Q: The target is a thiamine-binding protein domain-containing protein from Halogeometricum borinquense, possibly just one domain: MTVIARFEVIPVHDGSLSEDIAQAINALDDFDISYELTATDTVIEADDVDEVFGAVQAAHKAVEGNRVISSVEIDEQRDREQHVEDRIESVASVLGREPKGE

The starting binder is an antibody Fv, with each chain numbered sequentially: VH: EVQLVQSGAEVKKPGESLRISCKGSGYDFTKHAITWVRQMPGKGLEWMGRINPRKSKTNYSPSFQGHVTISADKSISTAYLQWSSLKASDTAMYYCARGQDFSPLVIGYWGQGTLVTVSS VL: DIQMTQSPSSLSASVGDRVTITCRASQSIIRSLNWYQQKPGKAPKLLIYAASTLQSGVPSRFSGSGSGTDFTLTISSLQPEDFATYYCQQRDSNKILTFGQGTKVEIK

The predicted pose of the binder on its target:
């Protein structure tokens, strides 16, 4: 079983966001997941959707402040393995080139 | 009630093999990793490694990689720590342990320990 | 790899004293630090996790503080049952766990 998720946490305040985001990302390290921070969100891979929900909850709670907004998209493949690279490679194969532009 | 019950004390000679066990009860064994911790006589705690029983996925401390084998049999809710050839320096107390329900790498539940003595 | 240095290695104190134990990480671990108590002949017991969160059932005289690299366990008024060895423990981004070497607290 394989889960791919996209996660974003947005602390709502005037101060520096980097420390808040670092606390959220650090909370993800408690769980049996792999993740990568991108420019827009965090991409998560896990074998168990329970790990994803636990991780996102911990990350959201690690951010302090009066208002915190989080969004999560979860794609669970229950009958086969899936990985982030597989999706990119599948598109690249159909396209016949790297899916990049300038 | 979450319980981890370990096998009894062992007295062995150098070169012998050994497998000690840790039986989990009061929870879904497949939902929580089992960690092994060594404590040599008069010394501190050392994390040895852990196993996720659902997929038999192991992670070893670099200090213990290749020196012990961690395994599990989820059908009987039991984890194992195993040596193929014991050394006198393996004399220690060995604990199995489990993480907290919502903080899986925070060790909240401990077995009673298994004392292993290796001497000629 | 992250090294954990605990200070002091041992101490003696009287009942009622304020006791402070420190733990230093070789690089930032944010707040991913736990404290354990171990009494002679017993398995360790979780006291504090996430640097400052008190485990259920642990007396309020225990507190934790710190973030980044420097962390402190405080016993505000030492009791006879607090004779034990105390360990800090962290996990890194690869989920490797590391304990400090321990601090033995002896009651005078």
């Amino acid at each position: 079983m394989t889960v791919i998720a996209r996660f974003e946490v947005i602390p709502v305040h005037d101060g520096s966001l980097s420390e808040d985001i670092a606390q959220a990302i650090n909370a993800l390290d408690d769980f049996d997941i792999s993740y990568e921070l991108t420019a827009t969100d965090t991409v998560i891979e896990a074998d168990d959707v329970d790990e994803v929900f636990g991780a996102v909850q911990a990350a959201h709670k690690a951010v302090e402040g009066n208002r915190v907004i989080s969004s999560v998209e979860i794609d669970e493949q229950r009958d086969r393995e899936q990985h982030v690279e597989d999706r990119i490679e599948s598109v690249a194969s159909v396209l016949g080139r790297e899916p990049k532009g300038e | 009630e979450v319980q981890l019950v370990q096998s009894g004390a062992e007295v062995k000679k150098p070169g012998e093999s050994l497998r000690i066990s840790c039986k989990g009860s009061g929870y879904d064994f497949t939902k929580h990793a089992i960690t092994w911790v060594r404590q040599m006589p008069g010394k501190g705690l050392e994390w040895m490694g852990r196993i996720n029983p659902r997929k038999s996925k192991t992670n070893y401390s670099p200090s213990f990689q290749g020196h012990v084998t961690i395994s599990a049999d989820k059908s009987i809710s039991t984890a194992y720590l195993q040596w193929s050839s014991l050394k006198a320096s393996d004399t220690a107390m060995y604990y199995c342990a489990r993480g907290q329900d919502f903080s899986p790498l925070v060790i909240g539940y401990w077995g009673q320990g298994t004392l292993v003595t290796v001497s000629s | 790899d992250i090294q954990m240095t605990q200070s002091p290695s041992s101490l003696s104190a009287s009942v009622g004293d304020r006791v402070t134990i420190t733990c230093r990480a070789s690089q930032s671990i944010i707040r991913s630090l736990n404290w354990y108590q171990q009494k002679p002949g017993k398995a360790p017991k979780l006291l504090i996790y996430a640097a400052s969160t008190l485990q259920s059932g642990v007396p309020s005289r225990f507190s934790g503080s710190g973030s980044g690299t420097d962390f402190t366990l405080t016993i505000s008024s030492l009791q006879p049952e607090d004779f034990a060895t105390y360990y800090c423990q962290q996990r890194d981004s690869n989920k490797i766990l590391t304990f400090g070497q321990g601090t033995k607290v002896e009651i005078k």

How does it sit on the target?

A: It has no reliable pose, so no contacts can be assigned. All structures and binding effects here are inferred by computation, not observed.

Q: The first variant combines heavy-chain F102Y and S103Y in CDR-H3 with light-chain S93K in CDR-L3. What happens?

A: The combination is predicted to be damaging. Two added phenol groups and a positive charge leave the pose unresolved, so contacts offer no explanation.

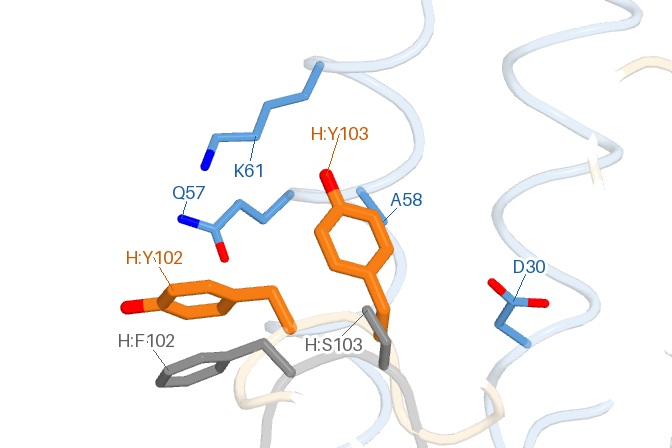
Heavy-chain F102Y and S103Y with target D30, Q57, A58 and K61; close-ups show old side chains gray, new ones orange and target residues blue. Only one of the repeated predictions is pictured each time, with dashes for its possible hydrogen bonds; some don't hold up in repeat predictions, and the text doesn't count them.

Q: What about heavy-chain R54K, in CDR-H2?

A: It is predicted to be damaging. Lysine keeps the charge but offers fewer hydrogen-bond donors than arginine; without a pose, that is only a possible cause.

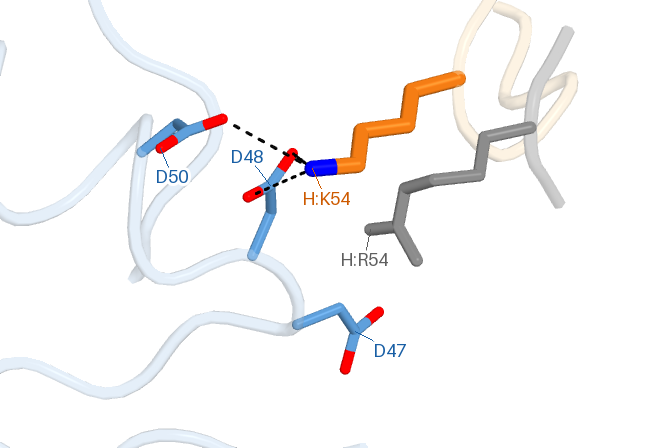
Heavy-chain R54K with target D47, D48 and D50.

Q: And heavy-chain P104Q, in CDR-H3?

A: This mutation is also predicted to be damaging, and placement stays uncertain. Proline restricts the backbone, so glutamine may loosen the loop.

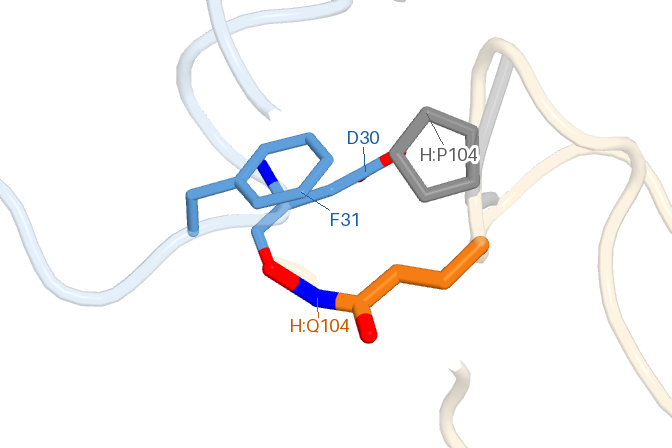
Heavy-chain P104Q in overlay, with target D30 and F31.

Q: How does heavy-chain L105Y fare with light-chain S32T and R91G?

A: Together they are predicted to be damaging. The variant adds bulk to CDR-H3 and CDR-L1 and strips a charge from CDR-L3, but yields no pose to interpret.

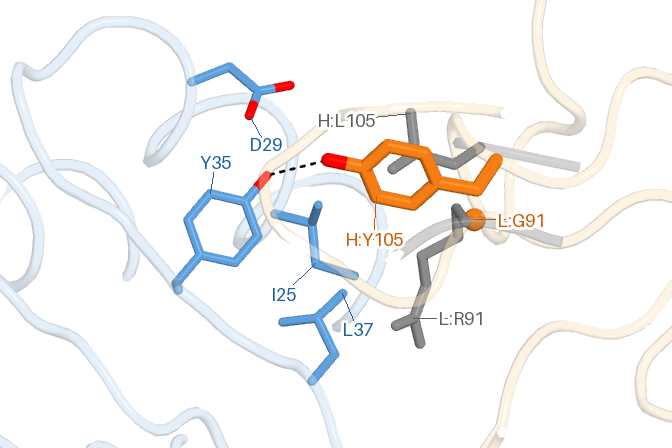
Heavy-chain L105Y and light-chain R91G in overlay, with target I25, D29, Y35 and L37.

Q: Suppose two positions become lysine, through heavy-chain L105K and light-chain R91K?

A: That pair is predicted to be damaging too. Extra positive charge does not settle the binder, and neither mutation can be singled out.

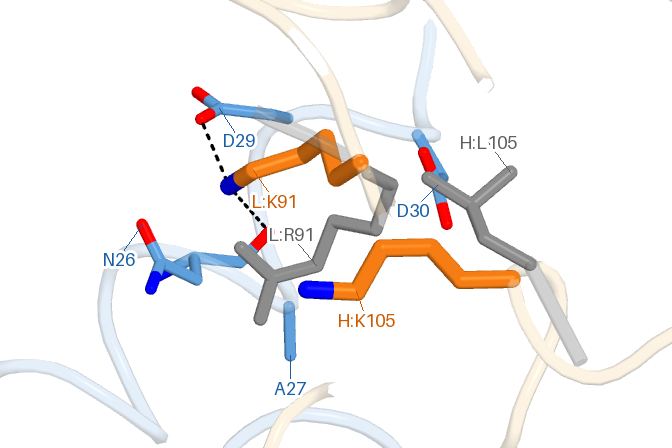
Light-chain R91K and heavy-chain L105K in overlay, with target N26, A27, D29 and D30.

Q: What does light-chain I30G do in CDR-L1?

A: It is predicted to be damaging. No dependable contacts emerge, though glycine plausibly costs hydrophobic surface and loop stiffness.

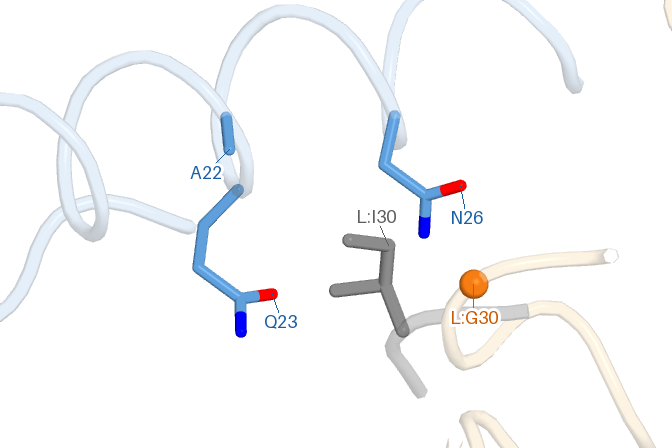
Light-chain I30G with target A22, Q23 and N26.

Q: How about light-chain I30L with heavy-chain F102Y?

A: The pair is predicted to be tolerated, about level with the start, which remains the current lead. A pose does appear: light-chain L30 rests against target A22 and N26, while heavy-chain Y102 grazes target F31, Q57 and A58. Leucine may suit that helix surface, but there is no net gain.

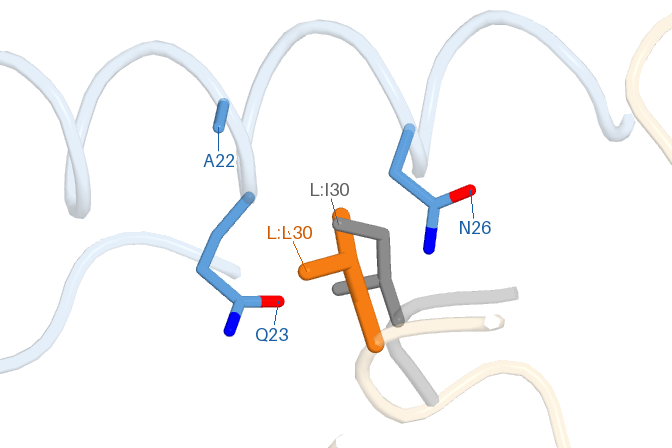
Light-chain I30L with target A22, Q23 and N26.

Q: Back on the starting design, what follows from heavy-chain R54K, K57E and L105P?

A: The trio is predicted to be damaging. It reverses a CDR-H2 charge and constrains CDR-H3, but with no credible pose the cause stays open.

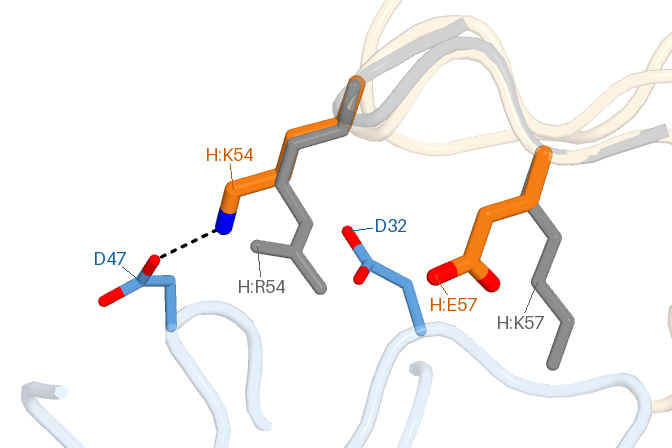
Heavy-chain R54K and K57E in overlay, with target D32 and D47.

Q: And heavy-chain S103Y with light-chain I30L and S93K?

A: This variant is predicted to be advantageous and becomes the current lead. Heavy-chain Y103 hydrogen-bonds to target K61, light-chain L30 lies against target A22, Q23 and N26, and light-chain K93 brushes target D29. Leucine and tyrosine may provide footholds on two helices, although no mutation earns the credit alone.

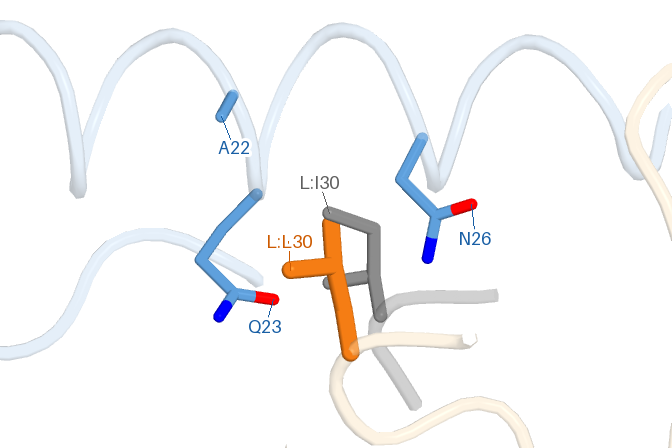
Light-chain I30L with target A22, Q23 and N26.

Q: In this lead, heavy-chain L105 leans on target D30, and light-chain I29 just reaches target N26. What about L105H with I29L?

A: They are predicted to be severely damaging, and the pose is lost. Histidine's ring may fit poorly beside the aspartate, or the differently branched leucine may reshape CDR-L1.

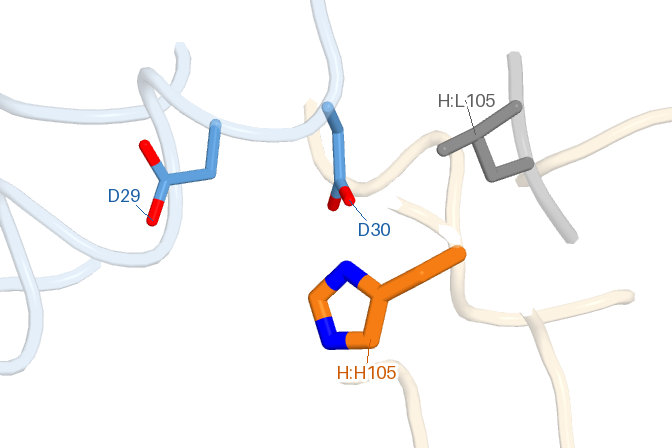
Heavy-chain L105H with target D29 and D30.

Q: Light-chain R91 hydrogen-bonds to the side chain and backbone of target N26, forms salt bridges with target D29 and D30, and packs against all three. What does R91M do?

A: On its own it is predicted to be severely damaging, leaving no reliable pose. Methionine is long but lacks arginine's charge and hydrogen-bond donors, which this acidic patch probably requires.

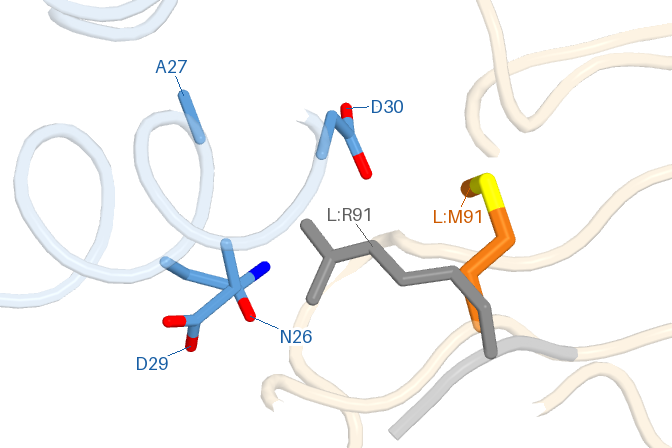
Light-chain R91M in overlay, with target N26, A27, D29 and D30.

Q: Heavy-chain R54 forms a salt bridge with target D48, and light-chain D92 grazes target D29. How do R54Y and D92F fare?

A: These aromatic replacements are predicted to be severely damaging, and the binder loses its placement. Tyrosine cannot keep the salt bridge, and phenylalanine may be ill suited to polar surroundings; either could be responsible.

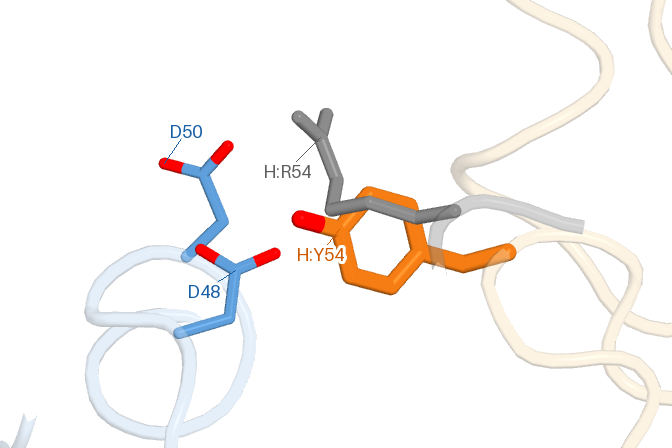
Heavy-chain R54Y with target D48 and D50.

Q: What if heavy-chain L105, still against target D30, changes alone through L105S?

A: That is predicted to be advantageous, giving a new current lead. Serine hydrogen-bonds to target D30, and a small hydroxyl probably suits a carboxylate better than leucine's hydrocarbon does.

Other contacts shift too. Heavy-chain R50 gains a salt bridge with target D32, heavy-chain N52 hydrogen-bonds to target E51, and heavy-chain R54 packs against target D48. Heavy-chain K31 and K57 lose their salt bridges to target D50 and D32, respectively.

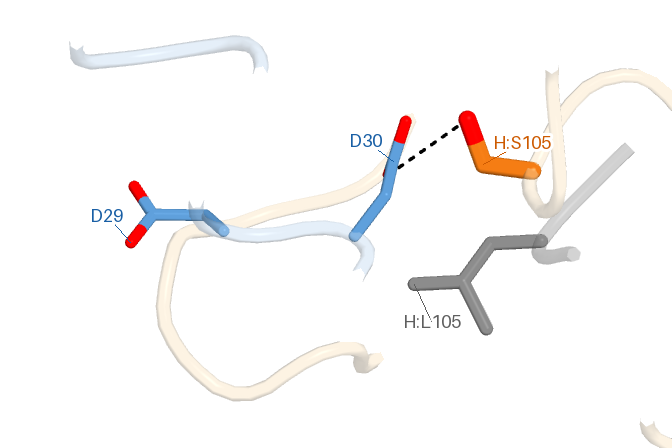
Heavy-chain L105S with target D29 and D30.

Q: Heavy-chain R54 now pairs with target D48, D50 and E51. Light-chain K95 lies along target D29 through D32 and hydrogen-bonds to the F31 backbone. What about R54K with K95G?

A: The pair is predicted to be damaging. Heavy-chain K54 keeps the salt bridges to target D48 and D50 but misses E51, and light-chain G95 makes no lasting contact. Target D32 gains a salt bridge with heavy-chain K57 but loses its bonds to heavy-chain R50 and N52. The thinner polar network probably explains the decline, so the lead stands.

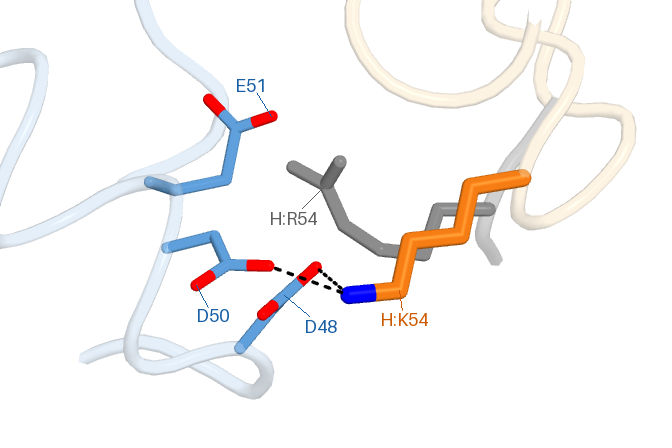
Heavy-chain R54K with target D48, D50 and E51.

Q: Heavy-chain Q100 and V106, in CDR-H3, have no steady contact with the target. What happens with Q100T and V106I?

A: They are predicted to be advantageous, and both carry forward into the current lead. Neither new residue holds a target contact either. Elsewhere, heavy-chain R50 gains a hydrogen bond to the backbone of target D30 and heavy-chain Y103 settles against target A58, while light-chain K95 stops packing on target D30 and D32. The effect seems indirect, perhaps through loop shape.

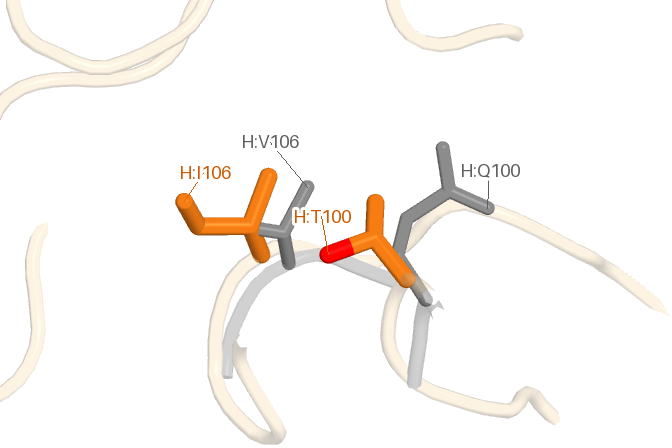
Heavy-chain Q100T and V106I, with no target residue near enough to draw.

Q: Heavy-chain Y103 rests on target A58, and light-chain L30 on target A22, Q23 and N26. What do Y103G and L30G do?

A: Together they are predicted to be severely damaging, with no dependable pose remaining. Glycines remove both packing surfaces and may loosen both loops, though their shares cannot be separated.

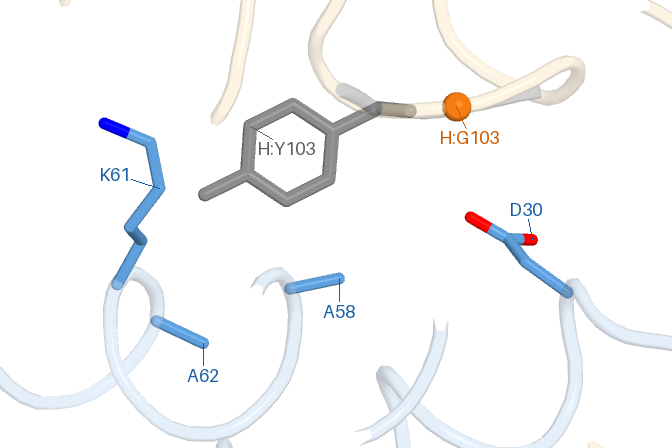
Heavy-chain Y103G in overlay, with target D30, A58, K61 and A62.

Q: Heavy-chain K55 touches target D48, heavy-chain S105 hydrogen-bonds to target D30, and light-chain R31 contacts target Q23 and forms a salt bridge with E64. How about K55Y, S105R and R31T?

A: The set is predicted to be severely damaging, and the pose dissolves. Two positive charges near acidic residues disappear, and arginine may be too large for serine's place despite its complementary charge. Any of the three could contribute.

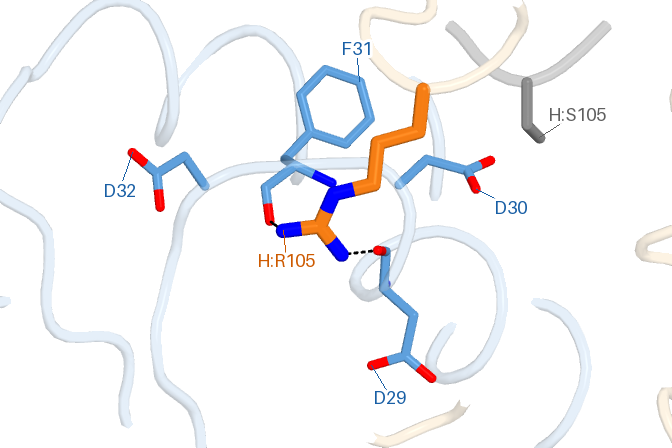
Heavy-chain S105R with target D29, D30, F31 and D32.

Q: Which design comes out best overall?

A: It carries heavy-chain Q100T, S103Y, L105S and V106I with light-chain I30L and S93K. It is predicted to be far better than the start, with moderate confidence in its interface.

Its sequence is: VH: EVQLVQSGAEVKKPGESLRISCKGSGYDFTKHAITWVRQMPGKGLEWMGRINPRKSKTNYSPSFQGHVTISADKSISTAYLQWSSLKASDTAMYYCARGTDFYPSIIGYWGQGTLVTVSS VL: DIQMTQSPSSLSASVGDRVTITCRASQSILRSLNWYQQKPGKAPKLLIYAASTLQSGVPSRFSGSGSGTDFTLTISSLQPEDFATYYCQQRDKNKILTFGQGTKVEIK

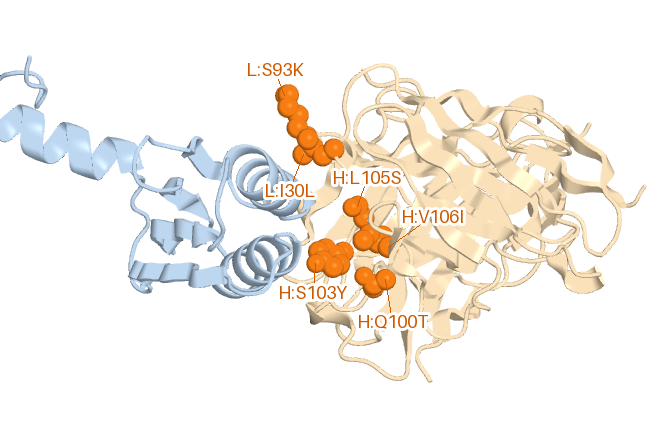
The final complex, with the target pale blue, the binder pale orange and side chains that differ from the start as orange spheres.

Q: What does this target want from a binder?

A: The predictions favor positive charges and hydrogen-bond donors facing its acidic patches. Light-chain R91, the best-supported case, engages target N26, D29 and D30, while light-chain K95 bonds to the backbone of target D29 and F31. Heavy-chain R50 and N52 hold target D32, heavy-chain R54 pairs with target D48 and E51, and light-chain R31 pairs with target E64. Beside target D30, a small hydroxyl is favored at heavy-chain 105.

Around these, the models favor side chains that pack: light-chain L30 on the helix bearing target A22, Q23 and N26, heavy-chain F102 and Y103 against target Q57, A58 and K61, and heavy-chain P104 on target D30 and F31.

They argue against neutralizing light-chain R91, swapping heavy-chain R54 for lysine, replacing heavy-chain P104 with glutamine, or cutting packing residues back to glycine. Bulky replacements at heavy-chain 105 also look unfavorable, although that evidence comes only from combined mutations.